# Nanobody mutations against a Bradyrhizobium syntaxin N-terminal domain-containing protein

Target sequence: MTELEVIAKNILGLKQLLRVAWEDLGSTHLGLSERREIRSQMRRAAADLHHALQDFQDEHDRLRKLHAEKCEKEAPRRVKLRLVD

Starting nanobody, numbered sequentially along the chain: QVQLQESGGGLVQPGGSLRLSCAASGSISNMNDMGWYRQAPGKQREPVAISKFFGITEYAEPVKGRFTISRDNAQNKVYLQMNSLKPEDTAVYYCWLRDFVNQESSWGQGTQVTVSS

All structures and outcomes here were computed rather than measured, so every effect on binding is a prediction.

## Design 1: p.Glu58Gln + p.Phe100Ala

The p.Glu58Gln + p.Phe100Ala design ranked worse than its parent, the starting nanobody. It removed a negative charge from the binder's CDR2 loop and an aromatic ring from CDR3. Neither molecule could be placed reliably on the target, so contacts could not explain the drop, and the starting sequence stayed.

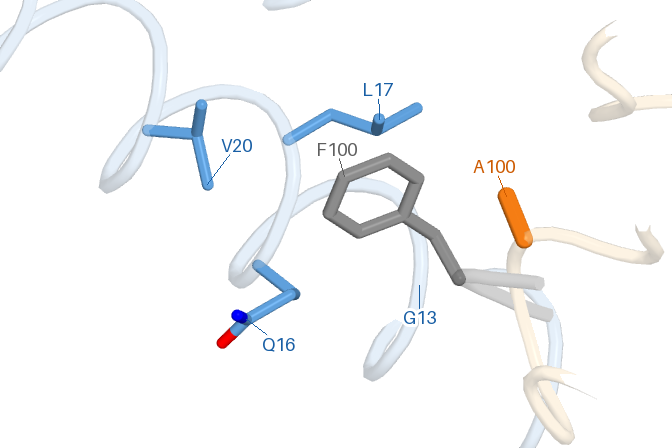
The p.Phe100Ala site, with the old side chain in gray, the new one in orange, and target Gly13, Gln16, Leu17 and Val20 in blue. The close-ups each come from a single predicted structure, whose polar contacts are dashed; a bond that most other predictions lack is treated as absent in the text.

## Design 2: p.Ile56His + p.Val101Leu

Predicted binding was far stronger with p.Ile56His + p.Val101Leu, and a defined interface emerged. In CDR2, His56 hydrogen-bonded to target Asp24 and lay against Ile38, while Leu101 in CDR3 rested on target Asn10. Histidine offers hydrogen bonding that isoleucine lacks, and leucine reaches farther than valine, so either could have helped. Both were carried forward in the new parent.

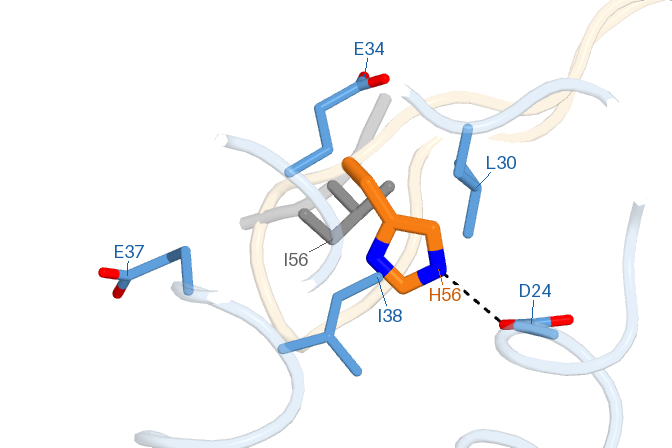
The p.Ile56His site with target Asp24, Leu30, Glu34, Glu37 and Ile38.

## Design 3: p.Phe53His + p.Asn102Asp

By the score, p.Phe53His + p.Asn102Asp was far inferior, and it was discarded. The parent's Phe53 had leaned on target Leu17, and its Asn102 had hydrogen-bonded to target Lys9, but the variant had no dependable placement. Aspartate could in principle pair with lysine, whereas the more polar histidine may have been a poor partner for leucine.

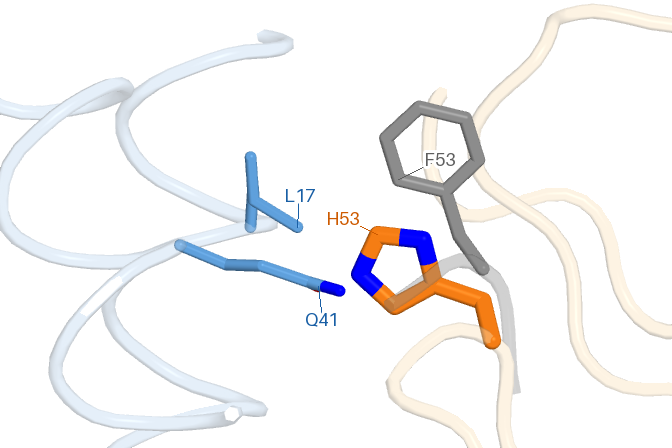
The p.Phe53His site with target Leu17 and Gln41.

## Design 4: p.His56Thr + p.Glu58Asp + p.Leu101Val

The model found p.His56Thr + p.Glu58Asp + p.Leu101Val much less likely to bind, and the parent stayed. The interface became uncertain, perhaps because shorter side chains could not reproduce the contacts of binder His56 with target Asp24 and binder Leu101 with target Asn10. Aspartate at binder position 58 also retained a negative charge that had sat close to the like-charged Asp24.

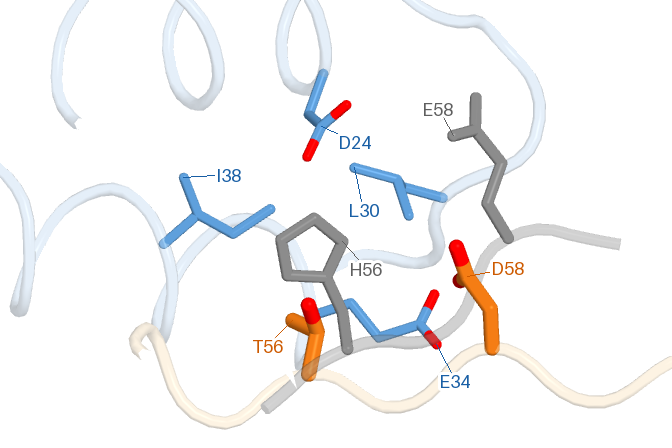
The p.His56Thr + p.Glu58Asp sites with target Asp24, Leu30, Glu34 and Ile38.

## Design 5: p.Phe100Ser + p.Asn102Gln

With p.Phe100Ser + p.Asn102Gln, the nanobody ranked far worse, so neither mutation was kept. Binder Phe100 had covered target Gly13, Gln16, Leu17 and Val20, a helical surface that a small, polar serine would struggle to bury. Lengthening binder Asn102 may also have disturbed its hydrogen bond to target Lys9, though the variant's position was too uncertain to tell.

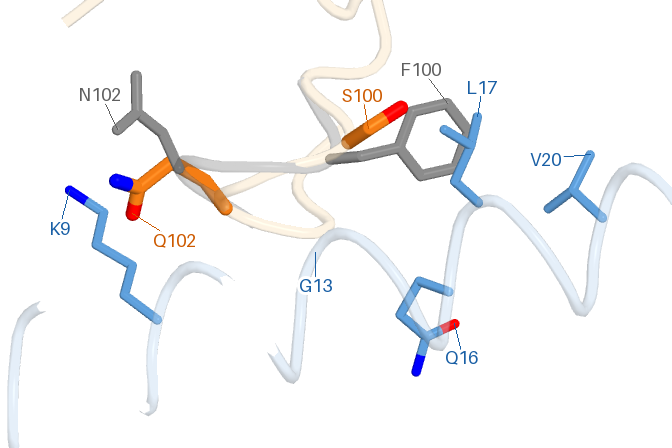
The p.Phe100Ser + p.Asn102Gln variant overlaid on the parent's pose, with target Lys9, Gly13, Gln16, Leu17 and Val20.

## Design 6: p.Asn32Asp + p.His56Thr

The pair p.Asn32Asp + p.His56Thr gave much weaker predicted binding and was dropped. No clear binding mode remained. Asn32 in CDR1 had made no lasting target contact, which pointed toward the loss of binder His56 and its bond to target Asp24. An effect of the added negative charge could not be excluded.

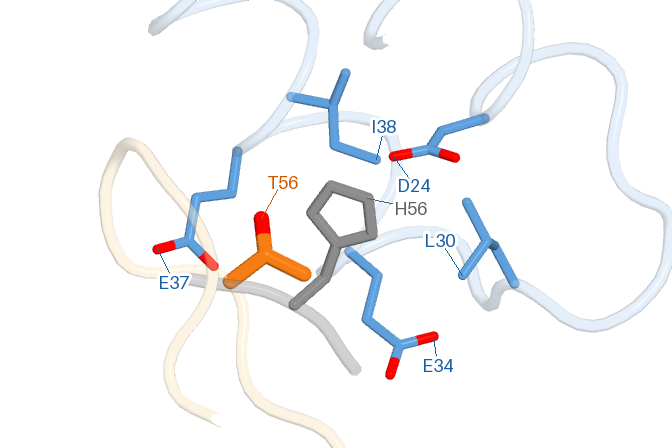
The p.His56Thr site with target Asp24, Leu30, Glu34, Glu37 and Ile38.

## Design 7: p.Asn30Arg + p.Glu58Asn + p.Phe100Leu

Combining p.Asn30Arg + p.Glu58Asn + p.Phe100Leu produced a far worse ranking, leaving the parent in place. Binder Asn30 had no regular partner, and neutralizing binder Glu58 might have eased repulsion from target Asp24, yet the complex became poorly defined. Leucine may have lacked the broad face that Phe100 had presented to the target helix around Leu17.

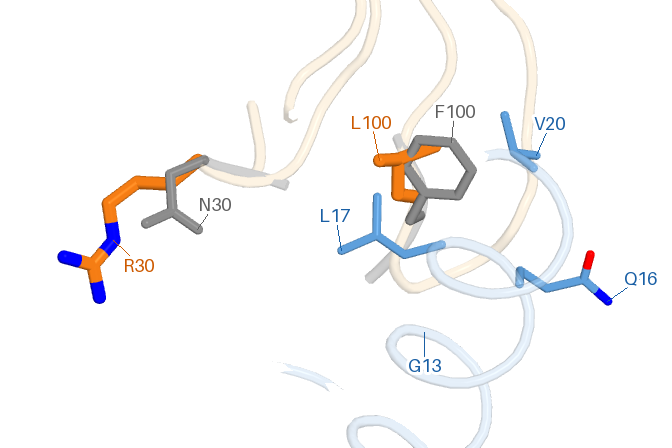
The p.Asn30Arg + p.Phe100Leu sites overlaid on the parent's pose, with target Gly13, Gln16, Leu17 and Val20.

## Design 8: p.Phe54Tyr + p.Arg98Tyr + p.Asp99Asn

The p.Phe54Tyr + p.Arg98Tyr + p.Asp99Asn design was far superior by the score and became the parent. Binder Phe54 had sat among target Leu17, Ala21, Gln41 and Met42. In a shifted pose, Tyr54 instead hydrogen-bonded to target Asp24 and nestled against Leu30, Glu37 and Ile38, a mixed polar and hydrophobic patch that plausibly suited a ring bearing a hydroxyl. Binder Tyr98 hydrogen-bonded to target Gln16, as arginine had, and also pressed against it. Position 99 made no persistent contact before or after.

Elsewhere, binder Met31 gained contact with target Ala45, and binder Phe53 with target Gln41. Binder His56 lost its hydrogen bond to target Asp24 and its contact with Ile38 but reached Thr28, and binder Glu58 no longer crowded the charge of Asp24. No individual mutation could be credited for the gain.

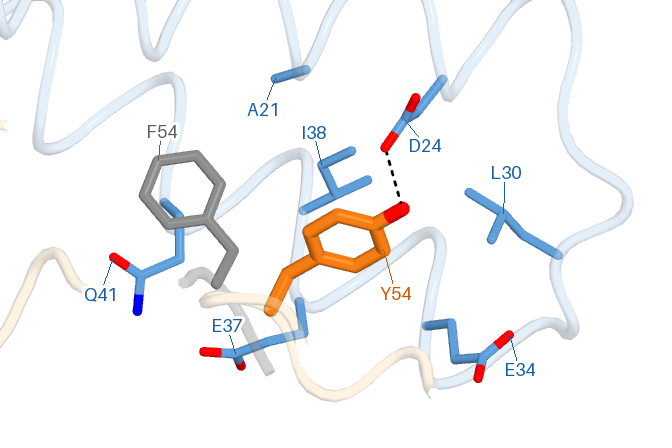
The p.Phe54Tyr site with target Ala21, Asp24, Leu30, Glu34, Glu37, Ile38 and Gln41.

## Design 9: p.His56Thr + p.Phe100Leu

Against the new parent, p.His56Thr + p.Phe100Leu ranked far worse and was set aside. Binder His56 had touched target Thr28 and Leu30 and hydrogen-bonded to Glu34, while binder Phe100 had covered target Gln16 and Leu17. Smaller side chains probably loosened both patches, and no reliable arrangement emerged.

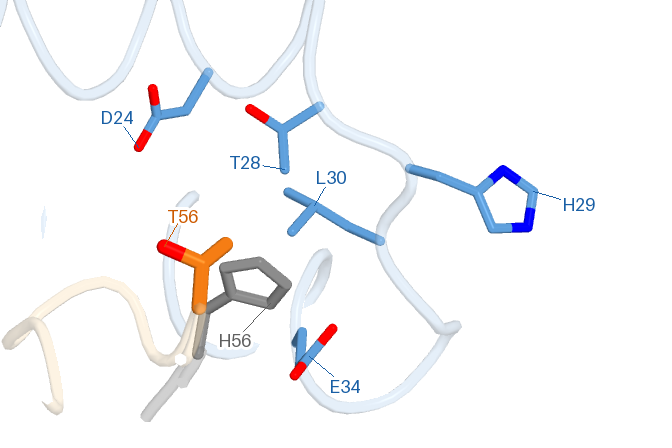
The p.His56Thr site overlaid on the parent's pose, with target Asp24, Thr28, His29, Leu30 and Glu34.

## Design 10: p.Lys52Asn + p.Phe100Tyr + p.Gln103Phe

Predicted binding became far weaker with p.Lys52Asn + p.Phe100Tyr + p.Gln103Phe, so the parent was retained. The salt bridge from binder Lys52 to target Asp24 vanished, and the nanobody sat differently. Position 100 left target Gln16 and Leu17 for target Phe56 and His60. Position 103 traded a hydrogen bond to the target's Lys9 backbone for contacts with His60, Leu63, Arg64 and His67. The new aromatic contacts apparently did not make up for the old interface.

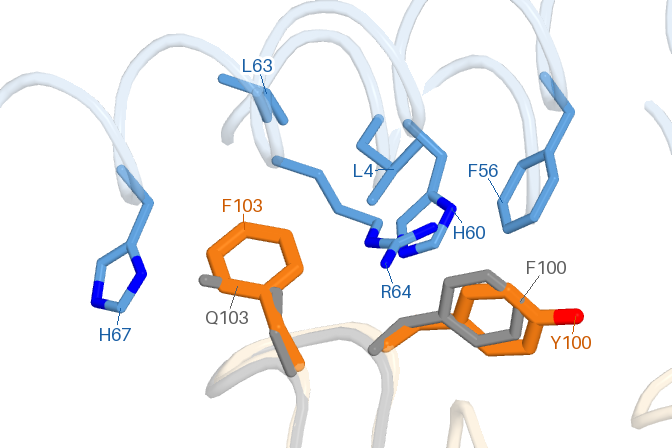
The p.Phe100Tyr + p.Gln103Phe sites, with the parent overlaid on the new pose, and target Phe56, His60, Leu63, Arg64 and His67.

## Design 11: p.Asp33Ser + p.His56Thr + p.Leu101Val

By the model, p.Asp33Ser + p.His56Thr + p.Leu101Val was far less likely to bind, and it went no further. Its placement was unresolved. Binder Asp33 had no stable target contact, so the likelier costs were shortening His56, which had bonded to target Glu34, and Leu101, which in this parent lay against target Leu14.

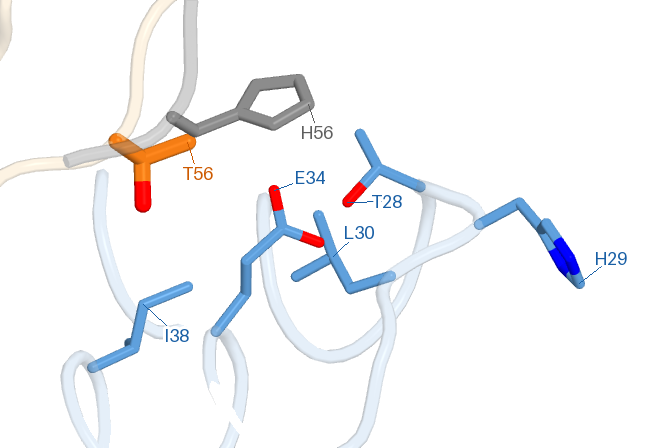
The p.His56Thr site with target Thr28, His29, Leu30, Glu34 and Ile38.

## Design 12: p.Phe53Thr + p.Tyr54Thr

The double mutation p.Phe53Thr + p.Tyr54Thr proved far inferior by the score and was not kept. Binder Phe53 had engaged target Leu17 and Gln41, and binder Tyr54 the patch around target Asp24 and Ile38. Threonine has a hydroxyl but lacks a ring's reach and area, which may explain why the model could no longer settle on an interface.

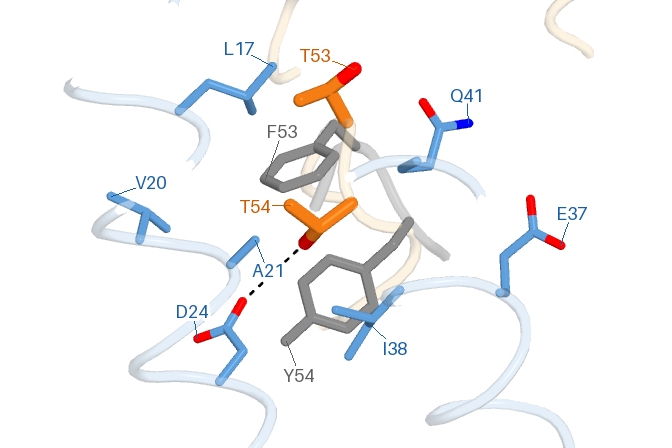
The p.Phe53Thr + p.Tyr54Thr sites with target Leu17, Val20, Ala21, Asp24, Glu37, Ile38 and Gln41.

## Design 13: p.Tyr98Ser + p.Gln103His

Introducing p.Tyr98Ser + p.Gln103His made predicted binding much weaker, and the parent stood. The binding geometry became doubtful. Serine was probably too short to replace binder Tyr98 against target Gln16, and the more rigid histidine may have missed the hydrogen bond that binder Gln103 had made to the target's Lys9 backbone.

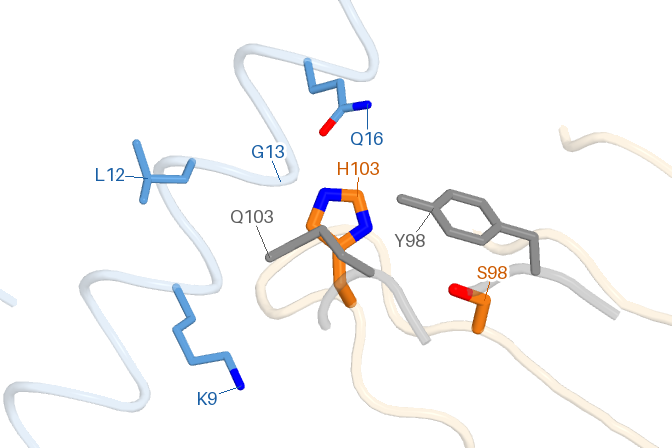
The p.Tyr98Ser + p.Gln103His sites with target Lys9, Leu12, Gly13 and Gln16.

## Design 14: p.Tyr98Asn + p.Asn102Trp

The p.Tyr98Asn + p.Asn102Trp design ranked far worse and was discarded. Binder Trp102 lay against target Lys9, which asparagine had only grazed, and binder Phe100 picked up target Val20. However, Asn98 lost tyrosine's hold on target Gln16, binder Gln103 lost its bond to the Lys9 backbone, and binder His56 left target Thr28. Those losses seemed to outweigh the added packing.

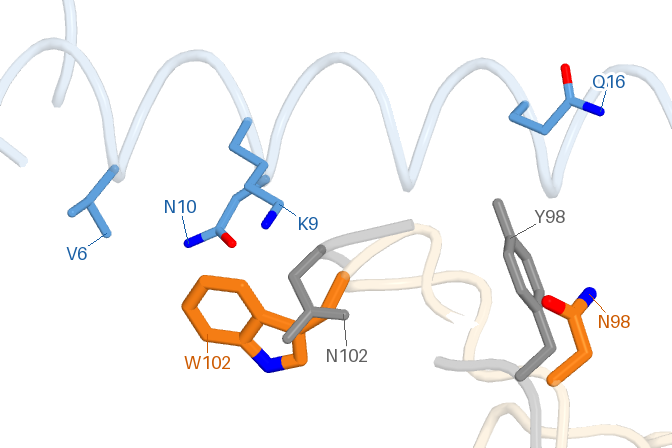
The p.Tyr98Asn + p.Asn102Trp sites with target Val6, Lys9, Asn10 and Gln16.

## Design 15: p.His56Val + p.Gln103Lys

The model rated p.His56Val + p.Gln103Lys much less likely to bind, and neither mutation was retained. Valine could not supply binder His56's hydrogen bond to target Glu34, and lysine at binder position 103 may have been repelled by target Lys9. Without a trustworthy complex, both explanations remained tentative.

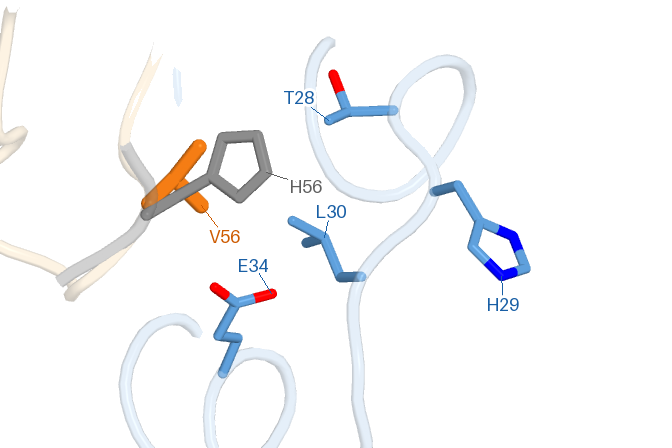
The p.His56Val site overlaid on the parent's pose, with target Thr28, His29, Leu30 and Glu34.

## Design 16: p.His56Tyr + p.Leu101Asn + p.Gln103Tyr

By the score, p.His56Tyr + p.Leu101Asn + p.Gln103Tyr was far inferior to the parent, which stayed. Binder position 56 left target Thr28, Leu30 and Glu34 and merely brushed Lys15. Binder positions 31 and 101 both lost target Leu14, with Asn101 just skimming target Glu5. Tyr103 moved from the target's Lys9 backbone to His60, Leu63 and His67. The resemblance to design 10 suggested that a large aromatic at 103 might favor that other surface.

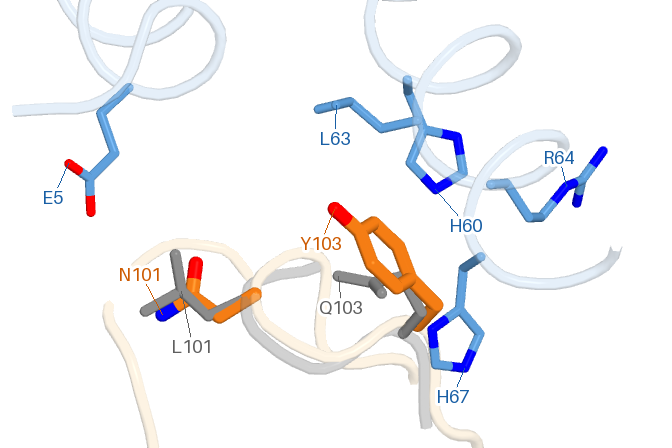
The p.Leu101Asn + p.Gln103Tyr sites, with the parent overlaid on the new pose, and target Glu5, His60, Leu63, Arg64 and His67.

## Design 17: p.Tyr54Phe + p.Gln103Glu

With p.Tyr54Phe + p.Gln103Glu, predicted binding was far weaker, and the pair was dropped. Side-chain shapes hardly changed, yet the interface lost definition. Phenylalanine lacks the hydroxyl available to binder Tyr54 for bonding to target Asp24, and glutamate lacks the amide that binder Gln103 could offer the target's Lys9 backbone. Either loss could have mattered.

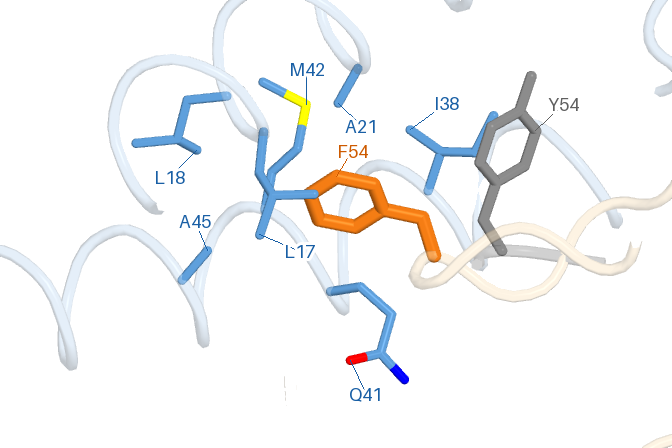
The p.Tyr54Phe site with target Leu17, Leu18, Ala21, Ile38, Gln41, Met42 and Ala45.

## Design 18: p.Met31Ile + p.Tyr54Phe

The combination p.Met31Ile + p.Tyr54Phe ranked far worse and was not adopted. It found no convincing position on the target. Flexible binder Met31 had fitted against target Leu14, Leu17 and Ala45, where branched isoleucine may have fitted poorly. The result again hinted that Tyr54's bond to target Asp24 mattered, although that reversion was never tested alone.

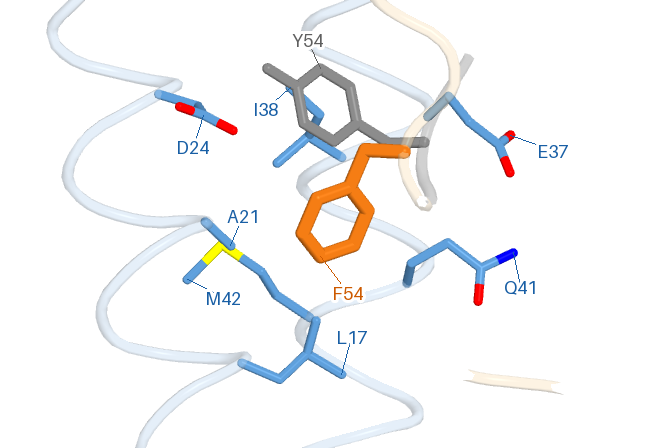
The p.Tyr54Phe site with target Leu17, Ala21, Asp24, Glu37, Ile38, Gln41 and Met42.

## What the predictions favored

Design 8 was the best overall and ranked far better than the start, with a confidently modeled interface. It carried p.Phe54Tyr + p.Ile56His + p.Arg98Tyr + p.Asp99Asn + p.Val101Leu.

Final sequence: QVQLQESGGGLVQPGGSLRLSCAASGSISNMNDMGWYRQAPGKQREPVAISKFYGHTEYAEPVKGRFTISRDNAQNKVYLQMNSLKPEDTAVYYCWLYNFLNQESSWGQGTQVTVSS

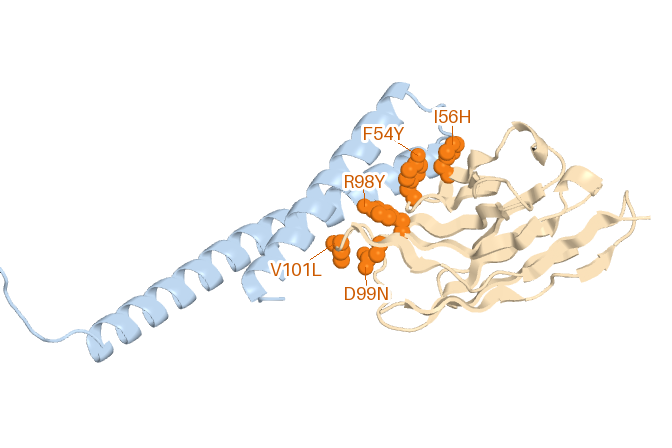
The whole final complex, with the target in pale blue, the binder in pale orange, and side chains that differ from the start as orange spheres.

Because mutations always came in groups, preferences at individual positions were inferred. Around the target's acidic patch, the predictions favored positive charge and hydrogen-bonding rings in CDR2: Lys52 for a salt bridge to target Asp24, Tyr54 for a hydrogen bond to the same residue, and His56 for target Glu34 and the adjoining loop. Over target Leu14 and Leu17, they favored sizable hydrophobic side chains, supplied by binder Met31, Phe53, Phe100 and Leu101. Polar CDR3 contacts completed the interface, with Tyr98 at target Gln16, the Gln103 amide at the target's Lys9 backbone, and binder Glu104 in a salt bridge with that lysine.

The predictions argued against shrinking the binder's rings at 53, 54, 56, 98 and 100, removing the partners of target Asp24, or replacing binder Gln103 with a charged or aromatic residue. New packing was not rewarded when it came at the cost of these contacts.